The binder covers a surface formed by a loop near the target's N-terminus, the glutamate-rich helix after it, and a later loop and helix that mix aromatic and charged side chains. The target is a HigA-family addiction module antidote protein from Cytophagales, and the binder is a 75-residue minibinder that meets it with two helices.

Target sequence: MSNKRIVASDLVPGSVMHPGELLKEELHARNMKQIDLAKILGIAKNVMSEIINGRRNLTPELAVRLEQALEIKAEFWMKYQMAYEIDKIRIKNKKAIQKANISQKAKELLAST

Starting binder sequence: GEGEEIPYTPKEIEKIYDAAFEVYSQAKRLGLSKEELKSVYFTMLKVVKYGSVKDAIKELKKKFPELRKIKFKYQ

All structures and outcomes here come from computation, and none has been measured in an experiment.

In the starting design, the binder's first helix lays Y17, F21 and Y24 across a patch that includes target F76, Y80 and M17. Alongside them, binder E14, D18 and K28 form salt bridges with target K73, K79 and D87, respectively. On the binder's second helix, Y41 rests on target M17 and L22, while binder K34 and K38 pair with target E21. Each variant is compared with the template, meaning the best design so far, and residues belong to the binder unless marked as the target's.

With L32->Q, predicted affinity is essentially unchanged, and the starting design remains the template. L32 lies in the loop between the two helices and only grazes target S15, so it may have little to lose. The glutamine variant cannot be placed reliably on the target.

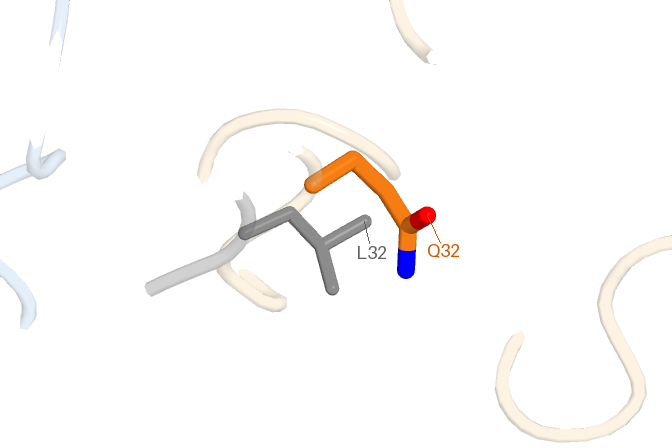
Close-up of L32->Q, with the old side chain in gray and the new one in orange; target residues, blue in the close-ups, are too distant to be drawn here. The close-ups each come from a single predicted structure, whose polar contacts are dashed; a bond that most other predictions lack is treated as absent in the text.

Y17->I/K38->S/F42->L lowers predicted affinity. In the template, Y17 hydrogen-bonds to target E26 and lies against target F76, K38 pairs with target E21, and F42 rests on target E25. Isoleucine lacks the hydroxyl and serine the charge, which may explain the loss, but the variant has no dependable pose and no single substitution can be blamed.

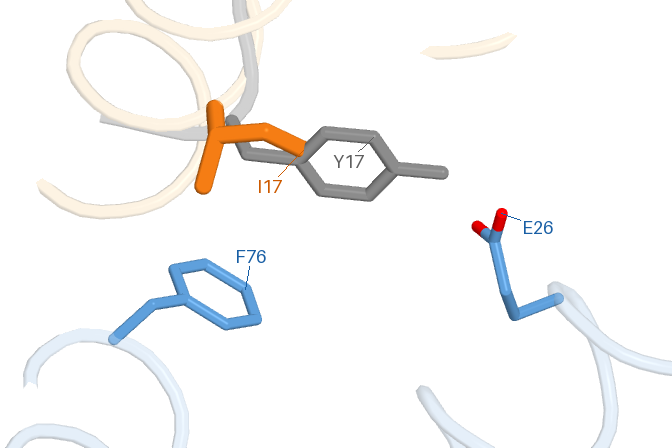
Y17->I beside target E26 and F76, with the variant laid onto the template's pose.

Predicted affinity falls with E14->Y/K28->F/K34->N. All three original residues make salt bridges, to target K73, D87 and E21 respectively, and all three replacements are neutral. Lost charge pairing is a plausible cause, although where the new side chains sit is uncertain.

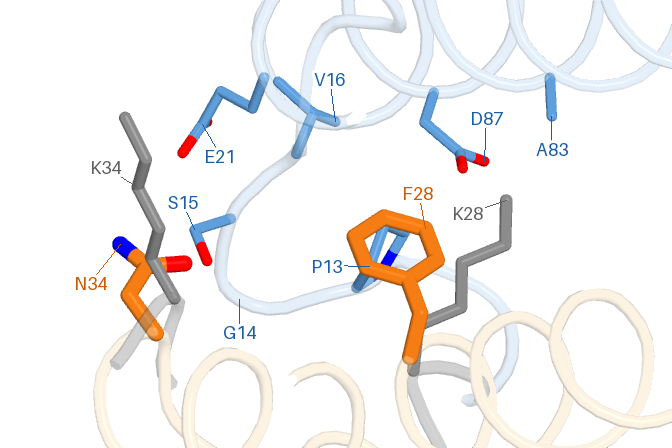
K28->F and K34->N overlaid on the template's pose, near target P13, S15, E21 and D87.

On its own, F21->H is expected to hurt. F21 sits midway along the first helix's binding face, against target K79, Y80 and A83. No trustworthy pose emerges for histidine, but its smaller, more polar ring probably suits this largely nonpolar contact less well.

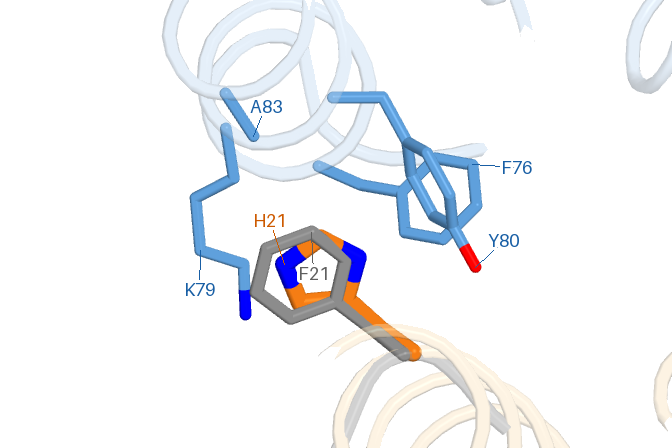
F21->H overlaid on the template's pose, among target F76, K79, Y80 and A83.

For A20->T/F21->N/F42->W, predicted affinity decreases. A20 only brushes target Y80, F21 packs against that same ring, and F42 lies on target E25. A polar asparagine at 21 may share histidine's drawback, though the added bulk at 20 and 42 could also matter, and the new contacts are unresolved.

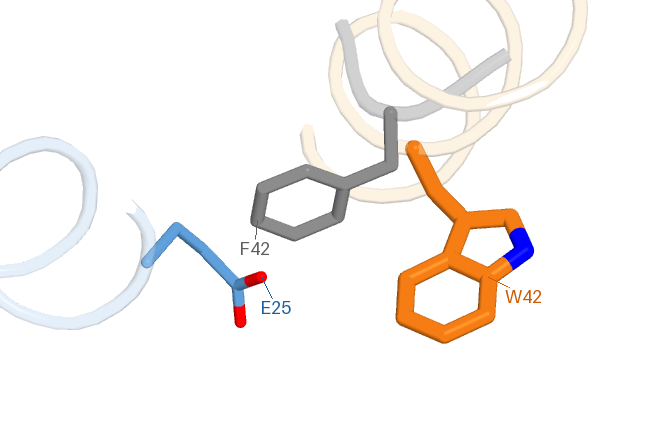
F42->W next to target E25, shown in the template's pose.

D18->P/F21->L/L37->K reduces predicted affinity. Proline removes the carboxylate that pairs with target K79 and tends to disrupt a helix. Leucine gives up the aromatic ring at 21, and lysine brings a charge to a position that skims target S15. Any of these could contribute, and there is no reliable structure to help separate them.

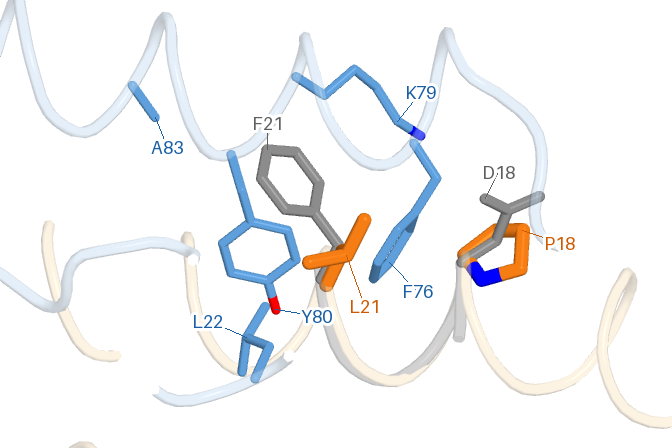
F21->L and D18->P in the template's pose, with target L22, F76, K79, Y80 and A83.

When Y41->R is made in the starting design, predicted affinity falls. The tyrosine on the second helix covers target M17 and L22, both hydrophobic. The arginine variant has no settled pose, but a flexible, charged side chain is likely a poor substitute for the ring, even with target glutamates nearby.

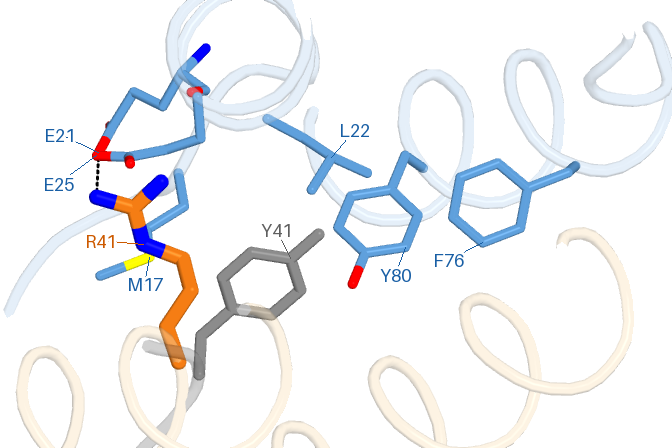
Y41->R among target M17, E21, L22, E25, F76 and Y80.

With R29->F, predicted affinity rises sharply, and this variant becomes the template. Arginine at the end of the first helix makes only glancing contact with target D10, whereas phenylalanine lies against target L11, V12 and P13. The gain probably comes from covering this nonpolar stretch of loop. Elsewhere, F21 gains packing with target F76, Y41 with target Y80, and F42 with target M17. In exchange, E14 loses its packing with target K73, F21 with target A83, and Y24 with target Y80.

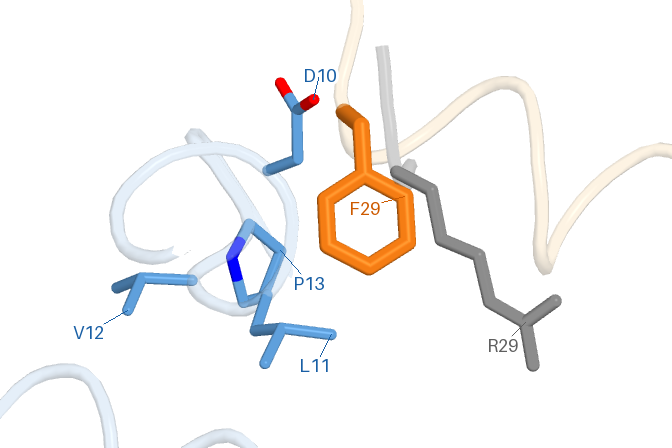
R29->F alongside target D10, L11, V12 and P13.

Added to this template, L32->F decreases predicted affinity and is set aside. The backbone at 32 now hydrogen-bonds to target S15, which leucine hardly reached. However, F21 comes off target F76, and F42 comes off target M17 and L22. These losses may outweigh the new bond.

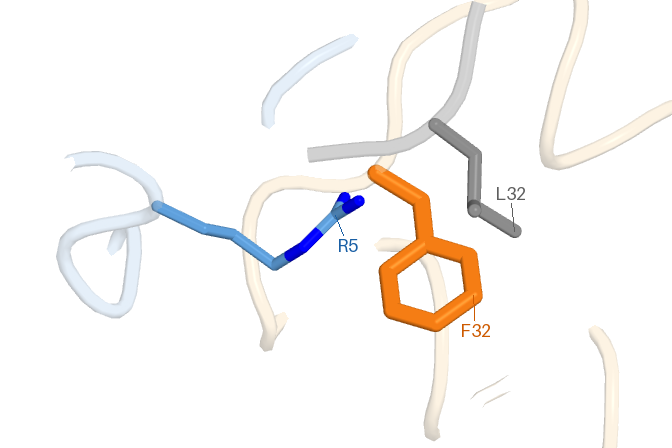
L32->F with target R5.

E14->D/Y24->L/L32->F increases predicted affinity, and all three substitutions are carried forward. D14 rests against target K73, which E14 only skimmed. Y24 had packed against target M17 and hydrogen-bonded to its backbone; L24 instead fits against target L22 and Y80. F32 again makes its backbone bond to target S15.

The pose also shifts. K34 gains a salt bridge with target E21, and both K38 and Y41 meet target E25, while Y41 leaves target M17 and Y80 and binder F42 leaves target M17. Since L32->F alone is unfavorable, the benefit presumably depends on one or both of its companions, perhaps through this reseating.

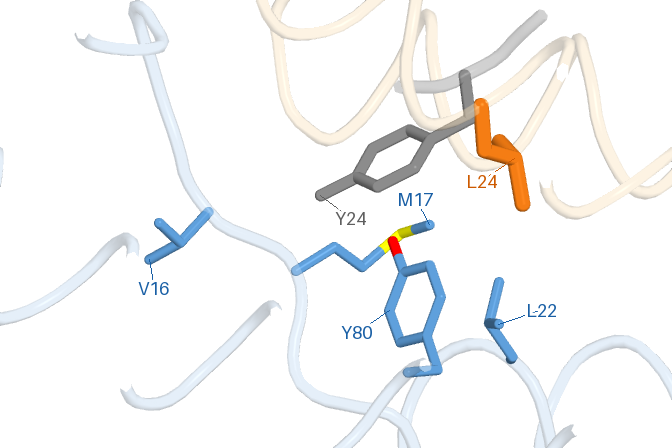
Y24->L with target V16, M17, L22 and Y80.

In the shifted template, Y41->R makes predicted affinity fall steeply. Here the tyrosine lies across target L22, E25 and E26 and hydrogen-bonds to the last of these. Arginine seems unable to replace this combination of packing and polar contact, although the variant's placement is too uncertain to show what it does instead.

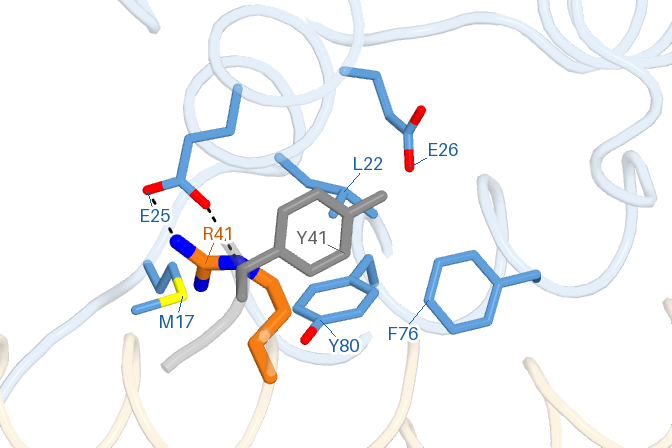
Y41->R surrounded by target M17, L22, E25, E26, F76 and Y80.

F42->T is expected to help, and it joins the template. Phenylalanine, by now resting on target H28 and A29, gives way to a threonine against target E25. A small polar side chain may suit this charged part of the target helix better. The contacts do not fully explain the gain, since K28 loses a backbone hydrogen bond with target G14 and binder L45 loses its packing with target A29.

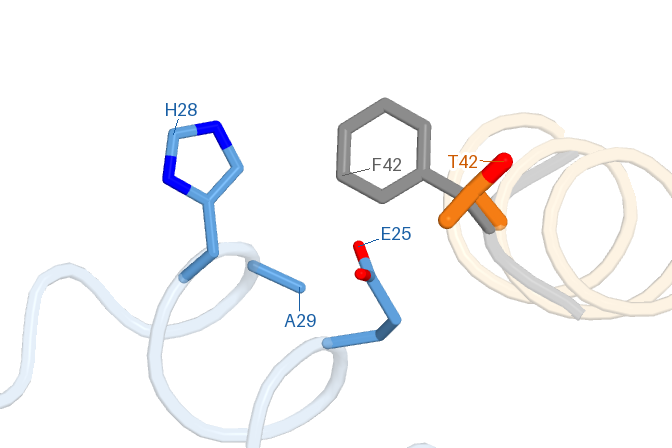
F42->T near target E25, H28 and A29.

Y17->A brings a large decrease in predicted affinity. The tyrosine spans target E26, I72 and F76 and hydrogen-bonds to the glutamate. Of those contacts, alanine keeps only target F76, which binder F21 now loses. New backbone bonds from A17 and F21 to target Y80 appear, as does packing of I13 on target I72 and of binder D18 on target F76, but these apparently cannot make up for the ring and its hydroxyl.

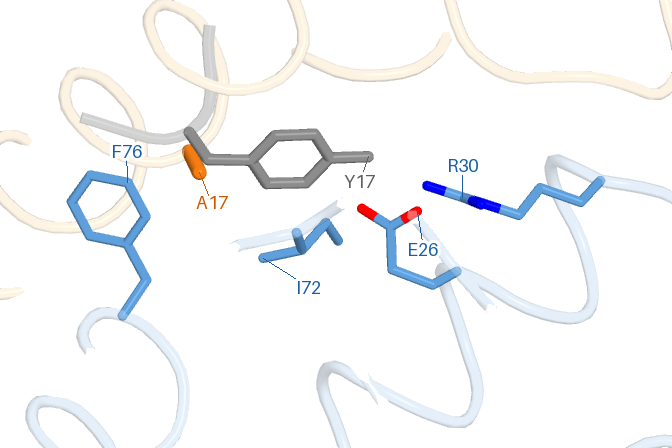
Y17->A with target E26, R30, I72 and F76.

With T42 in place, Y41->R lowers predicted affinity greatly. Tyrosine packs against target L22 and E25 and bonds to target E26, whereas arginine merely brushes target M17, E21, L22, E25 and Y80. K34 gains contact with target S15, but F32 loses its bond to that serine, L24 leaves target L22, and T42 leaves target E25. This suggests that the tyrosine also helps seat the surrounding interface.

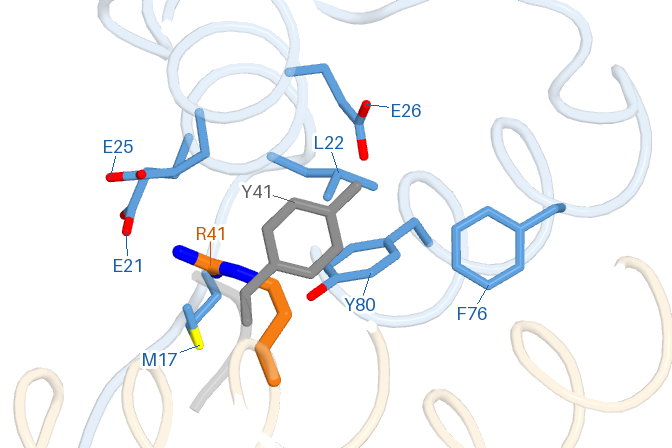
Y41->R amid target M17, E21, L22, E25, E26, F76 and Y80.

Predicted affinity drops far below the template's with D14->W/F29->V/L37->Y. In the template, D14 touches target K73, F29 covers target L11, V12 and P13, and binder L37 lies on target M17. Valine may be too short to cover the loop, and the larger rings at 14 and 37 may crowd their sites. These effects cannot be separated, and the variant yields no credible pose.

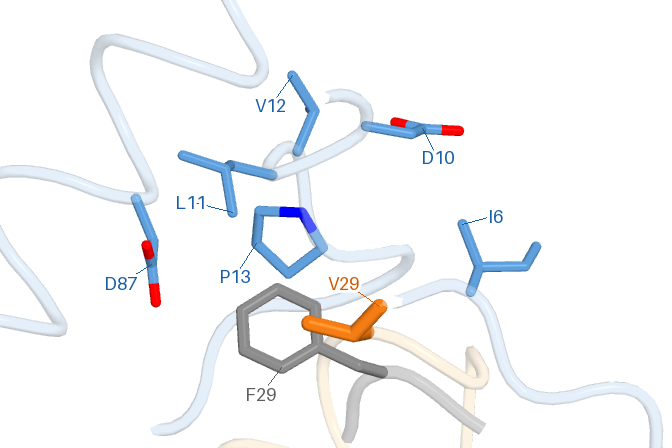
F29->V with target I6, D10, L11, V12, P13 and D87.

K28->W/S33->Q/K34->Y is expected to hurt considerably. K28 lies along target P13 and pairs with target D87, K34 pairs with target E21, and the loop residue S33 has only marginal contact with target S15. The new arrangement is uncertain, but removing both lysines from their acidic partners is a likely cost.

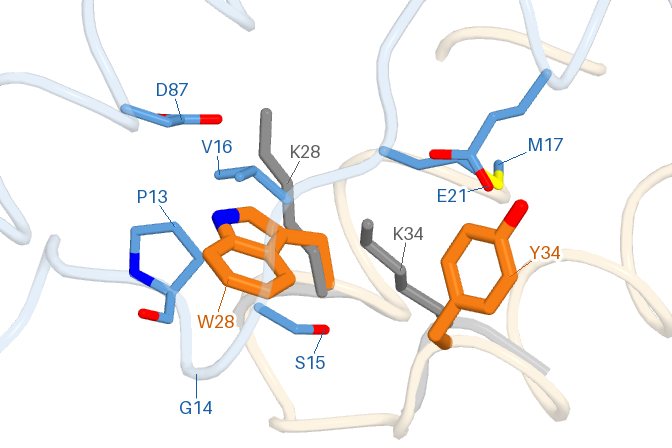
K28->W and K34->Y laid onto the template's pose, near target P13, S15, E21 and D87.

The best design overall carries E14->D/Y24->L/R29->F/L32->F/F42->T. Its predicted affinity is far above that of the start, and its interface is modelled with confidence.

Final binder sequence: GEGEEIPYTPKEIDKIYDAAFEVLSQAKFLGFSKEELKSVYTTMLKVVKYGSVKDAIKELKKKFPELRKIKFKYQ

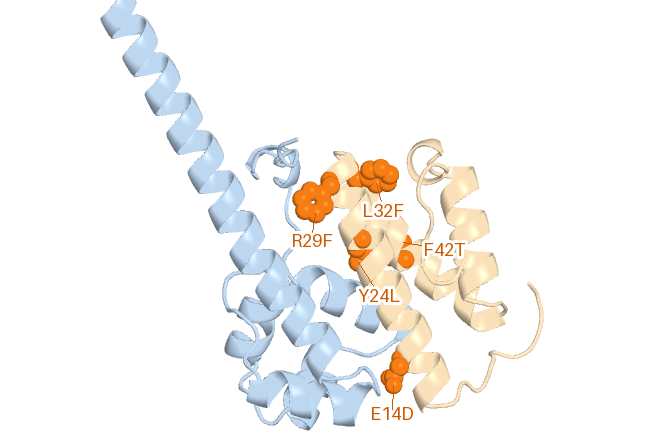
The whole final complex, with the target in pale blue, the binder in pale orange and the side chains that differ from the start as orange spheres.

Against this target, the predictions favor aromatic side chains at four binder positions. Phenylalanine at 29 covers the target's L11, V12 and P13, and phenylalanine at 21 lies on target F76, K79 and Y80. Tyrosines at 17 and 41 both hydrogen-bond to target E26, with the first packing against target I72 and F76 and the second against target L22 and E25. Threonine is preferred to phenylalanine at 42 in the shifted pose, while D14, L24 and F32 are supported only as a set.

Around this core, the favored design pairs D18 with target K79, K28 with target D87, and K34 and K38 with target E21, though the evidence for these charges comes only from combined substitutions. The predictions argue against arginine at 41, alanine at 17, polar side chains at 21, phenylalanine at 32 without its companions, and removing several salt bridges at once.